What a greasy, charged patch on SLN1 asks of a minibinder

The target is a stretch of SLN1, a histidine protein kinase from yeast that helps cells sense osmotic stress. The site poses a mixed chemical problem. Target residues L17, V18, V22 and M26 offer a greasy surface, with P116 and I117 in a nearby loop. Around them sit charges: E21 is negative, while R25 and K119 are positive. N16, N19 and Q29 add polar groups. A binder has to cover the greasy part without stranding its own charges, and has to answer the target's charges with opposite ones.

Nothing here was measured in a laboratory; the structures and the effects on binding are all computed predictions.

Target sequence: GPGDISHLRVLVAEDNLVNQEVISRMLKQEGITNLTMACNGAKAIDFVKESIENNENFDLIFMDVQMPEVDGLKATKMIRKNLQYNKPIIALTAFADESNVKECLNSGMSGFITKPISKTNIKKVLVEFLSN

The starting point is a 63-residue minibinder. In its modelled complex, binder V3, V11 and Y35 touch V18, and L33 lies against L17 and E21. On the binder's first helix, E25 pairs with target R25, R29 pairs with E21, and E22 hydrogen-bonds to Q29. In the loop before that helix, D17 meets M26 and K119, and F18 rests on V22.

Starting binder sequence: MSVINEKGEEVELDLSDFTKEEIKELVDRHEELGYNKIIVETEDGDKVFTDVESFKEYLESQQ

Predicted starting complex, target first:
Amino acid sequence: GPGDISHLRVLVAEDNLVNQEVISRMLKQEGITNLTMACNGAKAIDFVKESIENNENFDLIFMDVQMPEVDGLKATKMIRKNLQYNKPIIALTAFADESNVKECLNSGMSGFITKPISKTNIKKVLVEFLSN
Amino acid sequence: MSVINEKGEEVELDLSDFTKEEIKELVDRHEELGYNKIIVETEDGDKVFTDVESFKEYLESQQ
């Protein structure tokens, strides 16, 4: 029925192993079975590029803002502009103050979730951005 | 609760999203997940655990 998300392709970019495990568990509990994990922004860009080349585009990206070297803002800008990816990118951020939120939106992100990641916010994103 | 890795990076976990058994599983995998310190915020202040077995004993004593 509506909301069957088991076949959707989700990318998560997150460098901290505990955060990777937590968000992976929450997404799998919601029925996501096609989950790709990028340990940094450069890998996230590489995975998006590969997915487009293989005609297996991600339907949703969760992008941690705070990553070393290539942070989530830079990765999002490249994914939007260089790869022409036009599906949702949701920021994972430690703070949602006005300047950080504006910076996330200006980079091309579609929305944001504050840390700690909660089941409620994961469900809201999946409903809002992936429901038919 | 928070866990801290060897680099000092802190990750906060919302315990309302986890069962006691899920927390035990995460703690049992601390070497794989790269953390060595657990902080629990209580009404009387923070409790700090650097030993998994001590934390699991604490967890069993809670309802």

Each design below is compared with the parent sequence, meaning the best design so far.

The first design carries E32K, on the binder's first helix. It is predicted to destabilize the complex strongly, so the parent sequence stands. E32 has only a faint contact with target L17, and the lysine version gives no reliable pose to compare. The substitution reverses a charge, but the contacts do not explain why that should cost so much.

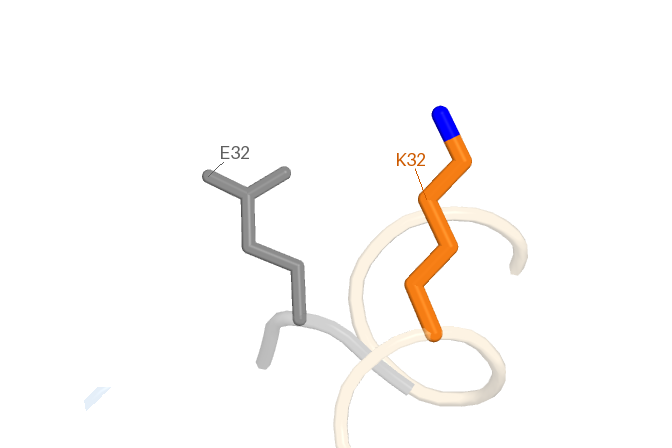
E32K, with the old side chain in gray and the new one in orange; no target residue (these would be blue) is close enough to be drawn. In every panel, a dashed line is a polar contact in that particular model; only those that persist from model to model count as bonds in the text.

The second design combines D17S + E25R. Computed binding goes down by a large margin, and neither substitution is kept. In the parent, D17 touches M26 and K119 and exchanges hydrogen bonds with K119, while E25 forms a salt bridge with target R25. The new interface is not modelled with confidence. An arginine facing an arginine probably repels, but the pair was changed together, so the blame cannot be divided.

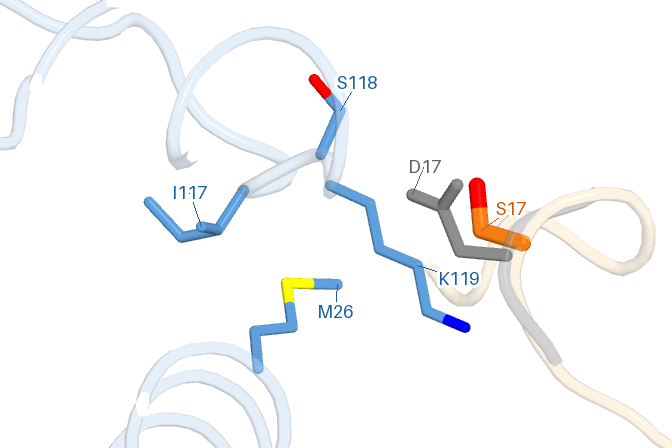
D17S laid onto the earlier design's pose, near target residues M26, I117, S118 and K119.

Next comes E32V, at the helix position already seen with lysine. It is predicted to be deleterious, and the parent sequence keeps its glutamate. Valine removes the charge instead of reversing it. Since E32 barely reaches L17 and the new pose is uncertain, the interface offers no clear reason for the loss.

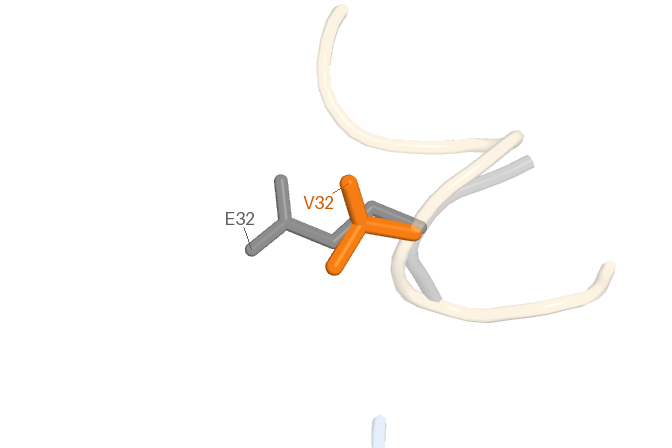
E32V, with no target residue close enough to be drawn.

The fourth design is E9R, on the binder's second strand. It is predicted to destabilize the complex, and is not carried forward. On paper the swap looks sensible: E9 sits near target D15, negative beside negative, and R9 does form a salt bridge with D15. Binder L13 also gains contact with V18, while V11 loses N19. These changes do not account for the worse prediction; a new salt bridge is evidently no guarantee.

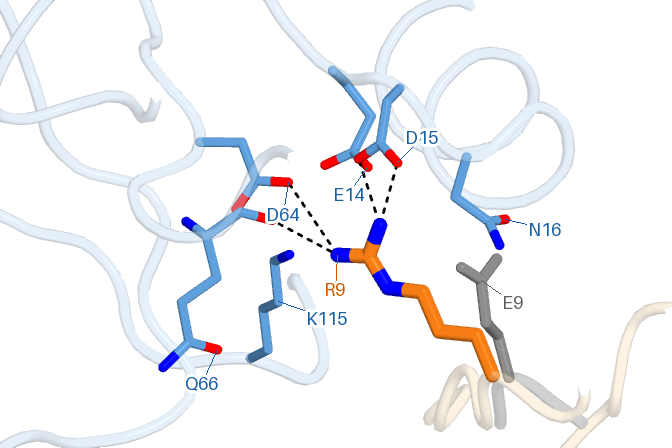
E9R, near target residues E14, D15, N16, D64, Q66 and K115.

The fifth design joins E9L + R29Y. Computed binding falls sharply, and the parent sequence is unchanged. Leucine would remove the like charge near D15. Tyrosine would remove the positive charge that R29 uses to pair with target E21, though it would also end R29's closeness to target R25. Losing the E21 pairing may matter, but no dependable pose emerges and the substitutions are not separated.

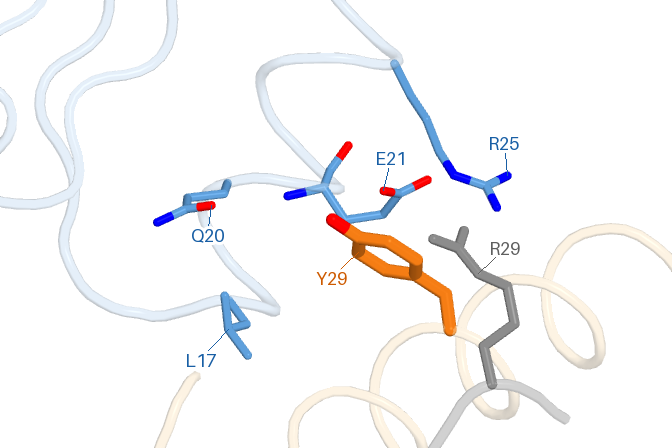
R29Y laid onto the earlier design's pose, near target residues L17, Q20, E21 and R25.

The sixth design makes E25L + L33V, both on the first helix. It is predicted to be strongly deleterious, and both positions revert. E25 pairs with target R25, and leucine has no charge with which to do so. L33 covers L17 and E21, and valine is smaller. Either change could plausibly hurt, but the design does not show which one does, and its pose is unresolved.

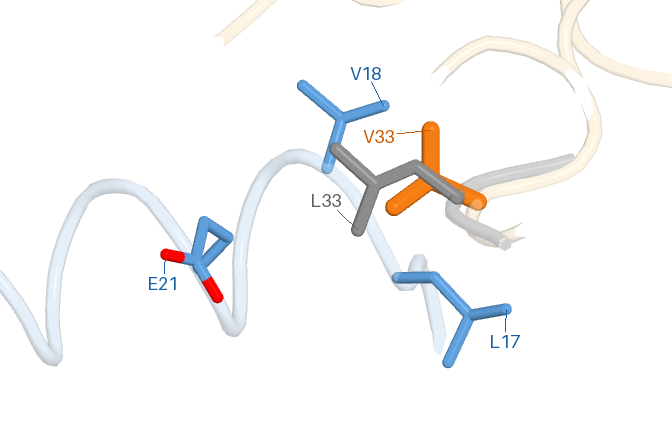
L33V laid onto the earlier design's pose, near target residues L17, V18 and E21.

The seventh design changes a single residue, E25M. It is predicted to destabilize the complex by a wide margin, so E25 remains in the parent sequence. Here the position is tested alone. Methionine is flexible and fairly long, but uncharged, so it cannot replace the salt bridge to target R25. That lost pairing is the likely reason, although the variant's own pose is not trustworthy.

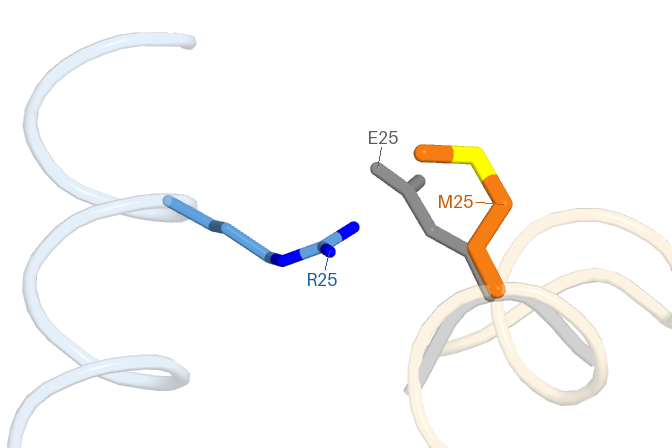
E25M laid onto the earlier design's pose, near target residue R25.

The eighth design is E9Y, back on the second strand. Computed binding goes down severely, and E9 stays. Tyrosine removes the negative charge near target D15 and adds an aromatic ring, yet the prediction does not settle on a confident arrangement. The parent's contacts give no good explanation, because the only one noted for E9 is an unfavorable one.

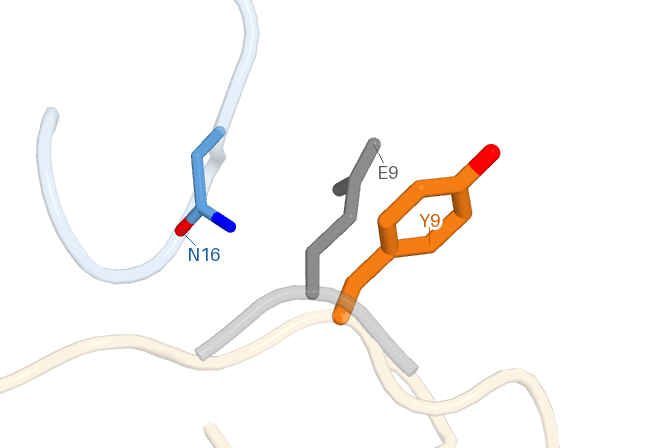
E9Y, near target residue N16.

The ninth design is E12P, also on the second strand. It is predicted to stabilize the complex greatly, and becomes the new parent sequence. E12 already lies against target P116, and P12 does too. Around it, L13 now reaches V18 and D14 touches P116 and S118, while V3 gives up V18, V11 gives up N19 and E9 is no longer close to D15. An uncharged, greasy side chain probably suits P116 better than a glutamate does.

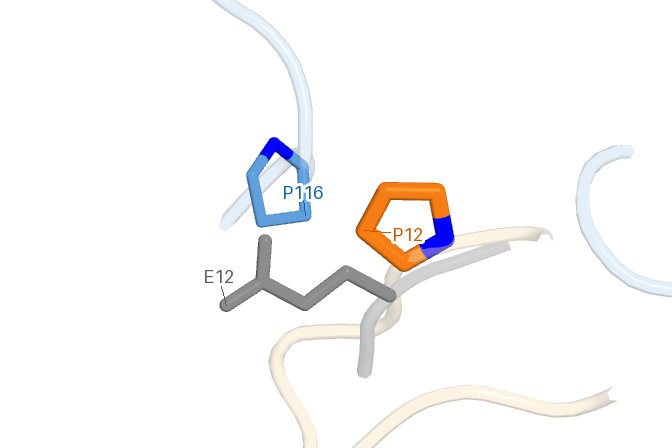
E12P, near target residue P116.

The tenth design adds L13N + R29K to that parent. It is predicted to be strongly deleterious, and neither is retained. L13 touches V18, where a polar asparagine is a poor match for a greasy neighbor. Lysine keeps the positive charge that R29 offers to target E21, so it is the milder swap on paper. The resulting pose is unclear, however, and the effects cannot be split.

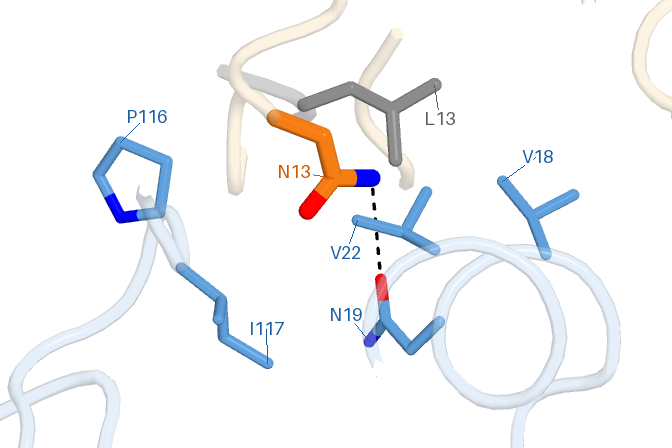
L13N, near target residues V18, N19, V22, P116 and I117.

The eleventh design pairs F18L + E22D. Computed binding drops heavily, and the parent sequence carries on without them. F18 now spans target R25, M26 and K119, whereas L18 only grazes Q29. D22 trades a salt bridge with K119 for one with R25, plus a hydrogen bond to Q29. D17's backbone also loses its hydrogen bond to K119. The shrunken contact at position 18 is the more obvious loss, though the pairing does not prove it.

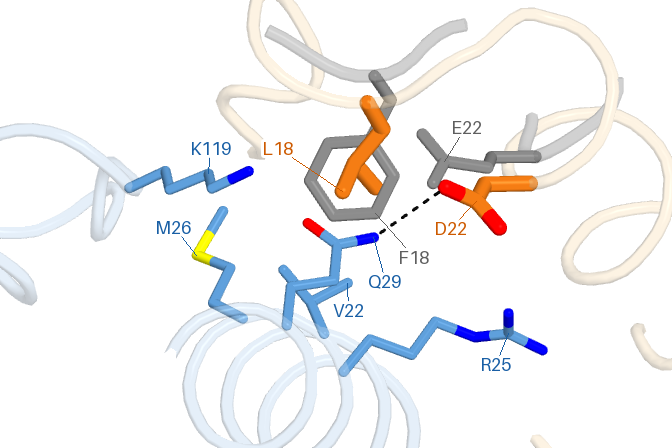
F18L and E22D, near target residues V22, R25, M26, Q29 and K119.

The twelfth design is E25D. It is predicted to be neutral, so the parent sequence keeps E25. In this parent, E25 only brushes target R25, while D25 forms a salt bridge with it, and L33 gains contact with L17. Aspartate is shorter but carries the same negative charge, which probably explains why it is tolerated.

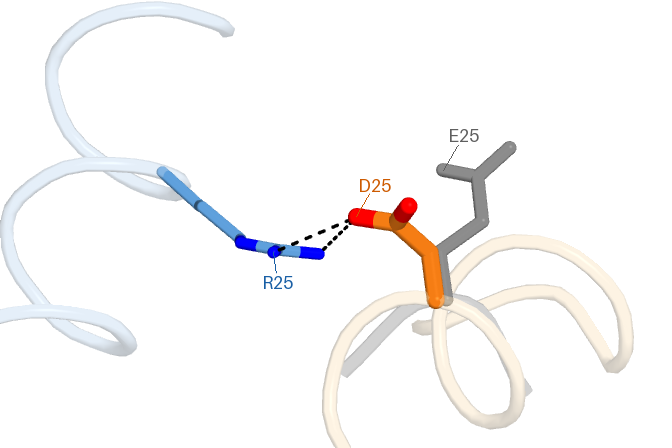
E25D, near target residue R25.

The thirteenth design combines F18L + L26F. It is predicted to destabilize the complex strongly, and is dropped. L18 barely meets target R25, and F26 keeps E21 but loses R25. The whole binder shifts: V3 and N5 pick up contacts with V18, N16 and N19, while V11 and L13 leave V18 and D14 leaves P116. Leucine lacks the aromatic ring of F18, which may contribute, but the shift and the double change blur the cause.

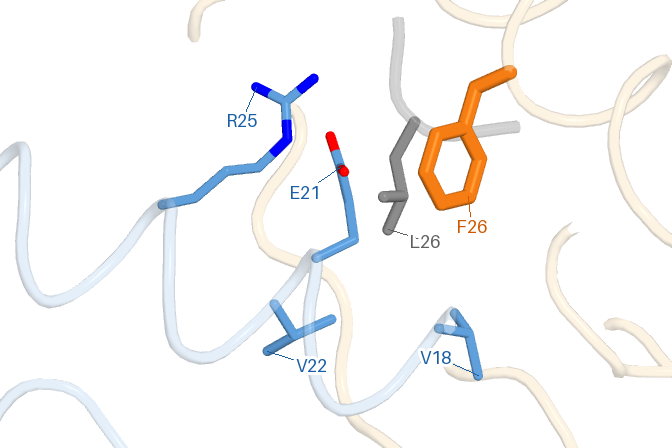
L26F, near target residues V18, E21, V22 and R25.

The fourteenth design carries E22D + H30F, both on the first helix. It is predicted to be beneficial, and both substitutions join E12P in the parent sequence. D22 pairs with target R25 and hydrogen-bonds to Q29, giving up E22's link to K119. H30 had no steady contact, while F30 lies on V18, E21 and V22. D17 now hydrogen-bonds to T120, and P12 loses most of its hold on P116. A large aromatic ring fits a greasy surface, so F30 is a reasonable source of the gain, but E22D may share in it.

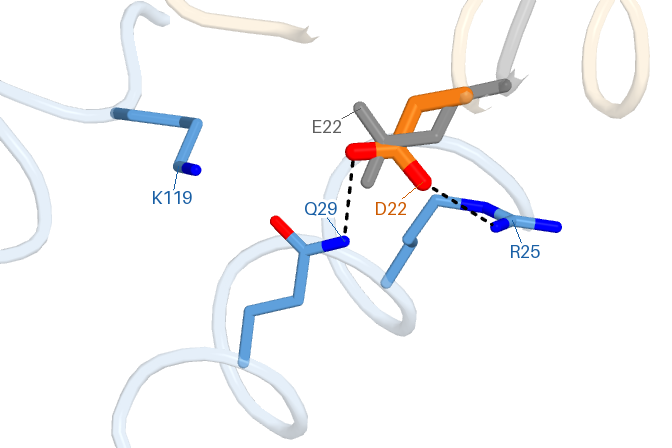
E22D, near target residues R25, Q29 and K119.

The fifteenth design tests L15A + L33Y on this parent. Computed binding goes down by a large margin, and both leucines stay. L15 touches V22, and the much smaller alanine has no steady contact at all. Y33 keeps L17 and gains a hydrogen bond to E21, but leaves V18. L13 also loses V18, and D17 exchanges T120 for K119. Lost greasy contact is a plausible cause, with the share of each substitution unknown.

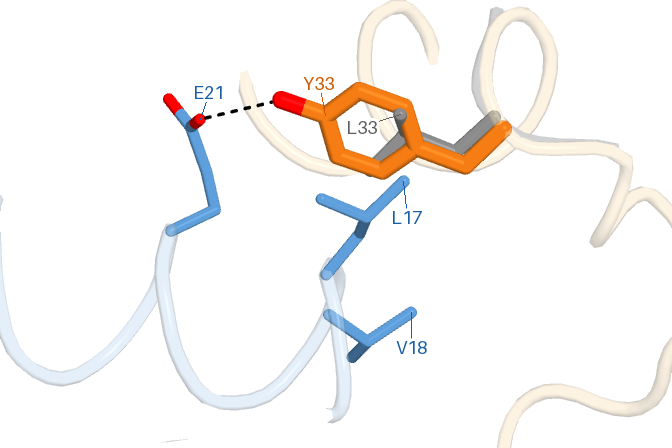
L33Y, near target residues L17, V18 and E21.

The sixteenth design makes V11T + F30Y. It is predicted to be deleterious, and the parent sequence is kept. T11 gains a hydrogen bond to N16 and still touches V18. Y30 holds on to V18 but loses E21 and V22. Nearby, L15 leaves V22 and L33 leaves V18, while F18 gains V22. Both substitutions add a polar hydroxyl to a largely greasy area, which may be the cost, though neither is tested alone here.

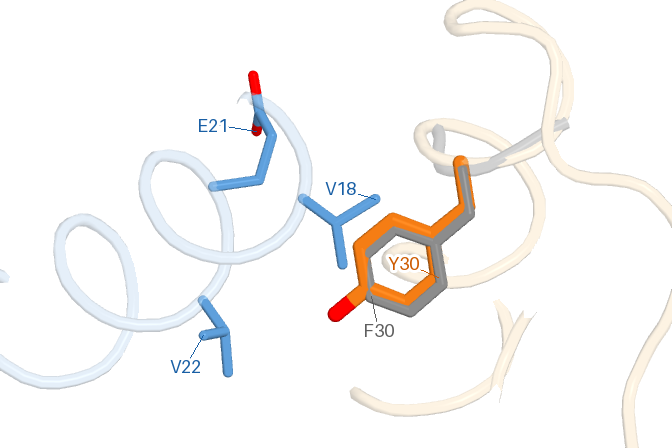
F30Y, near target residues V18, E21 and V22.

The seventeenth design is D17H, in the loop before the first helix. It is predicted to be neutral, and D17 remains. Histidine still touches K119 and hydrogen-bonds to T120, and its backbone hydrogen-bonds to K119; D17's bond to the T120 backbone is lost. Keeping a polar side chain that can hydrogen-bond here probably explains the even result.

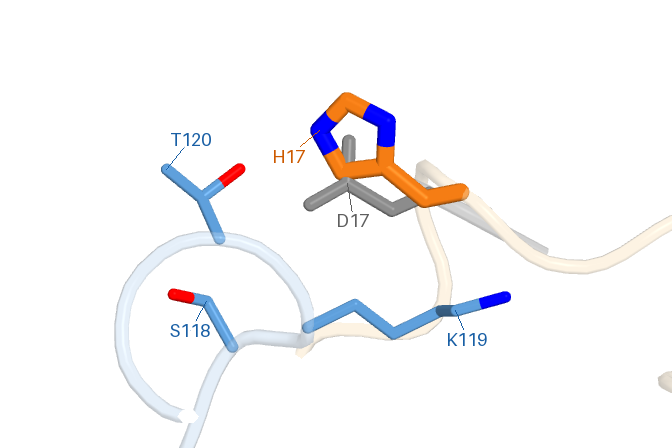
D17H, near target residues S118, K119 and T120.

The eighteenth design is P12L. The computed effect is again close to nil, and the parent sequence retains P12. Proline now only skims N19 and P116, while leucine sits more firmly on P116. Both are uncharged and greasy, which likely makes them interchangeable here.

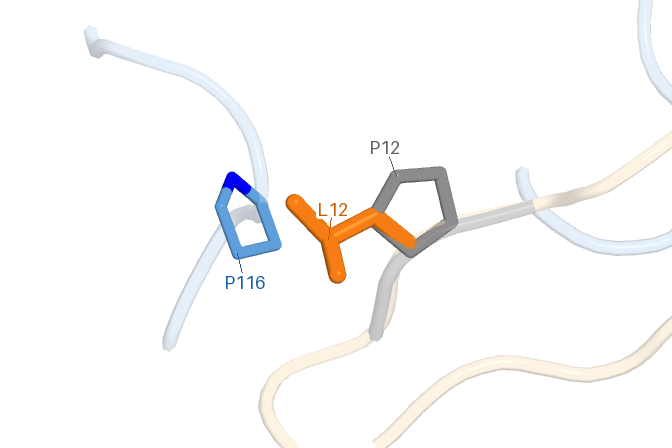
P12L, near target residue P116.

The nineteenth design is V11H. It is predicted to destabilize the complex, and V11 stays. Histidine keeps N16 and V18, adds N19 and even hydrogen-bonds to it. Elsewhere V3 loses V18 and F30 loses E21. A more polar side chain is probably a poorer partner for V18, and the added hydrogen bond does not make up for it.

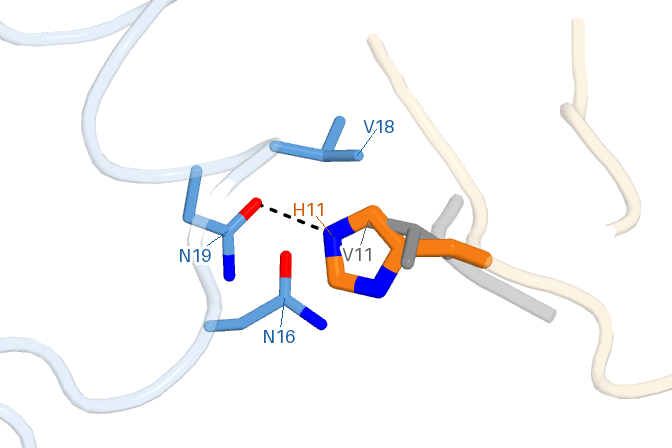
V11H, near target residues N16, V18 and N19.

The best design overall is therefore the starting sequence with E12P + E22D + H30F, and its computed binding is far better than the start.

Final binder sequence: MSVINEKGEEVPLDLSDFTKEDIKELVDRFEELGYNKIIVETEDGDKVFTDVESFKEYLESQQ

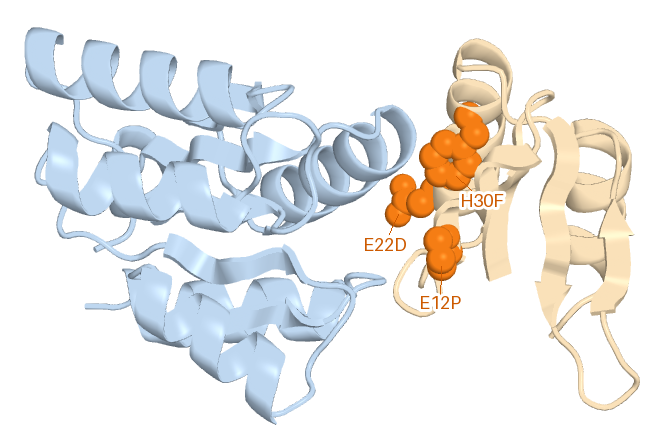
The whole final complex, with the target in pale blue, the binder in pale orange, and the side chains that differ from the start as orange spheres.

What does this target want from a binder? The predictions favor a greasy center. V18 is the hub, met by binder V3, V11, L13, F30, L33 and Y35, with L15 and F30 covering V22. Position 11 does best as valine: histidine alone is worse, and threonine is worse in company with F30Y. Position 30 appears to suit phenylalanine, although it arrived alongside E22D. Leucines at 13, 15 and 33 look worth keeping, but each was only changed together with something else. Position 12, beside P116, favors an uncharged, greasy residue, and proline and leucine come out alike.

Charges belong around that center. Position 25 needs a negative side chain to face target R25: aspartate matches glutamate, while methionine alone is strongly unfavorable. Aspartate at 22 can serve R25 and Q29. R29 pairs with E21, and both designs that replace it do badly, though never on its own account alone. At 17, aspartate and histidine both work near K119 and T120; serine failed only in company with E25R. F18 reaches across R25, M26, Q29 and K119, and both designs with leucine there are much worse, again in combination.

The predictions advise against removing the charge at 25 or putting polar groups against V18. They also favor leaving E9 and E32 alone, for reasons the contacts do not reveal. E9R is the caution to remember: a fresh salt bridge can appear in the model while predicted binding gets worse.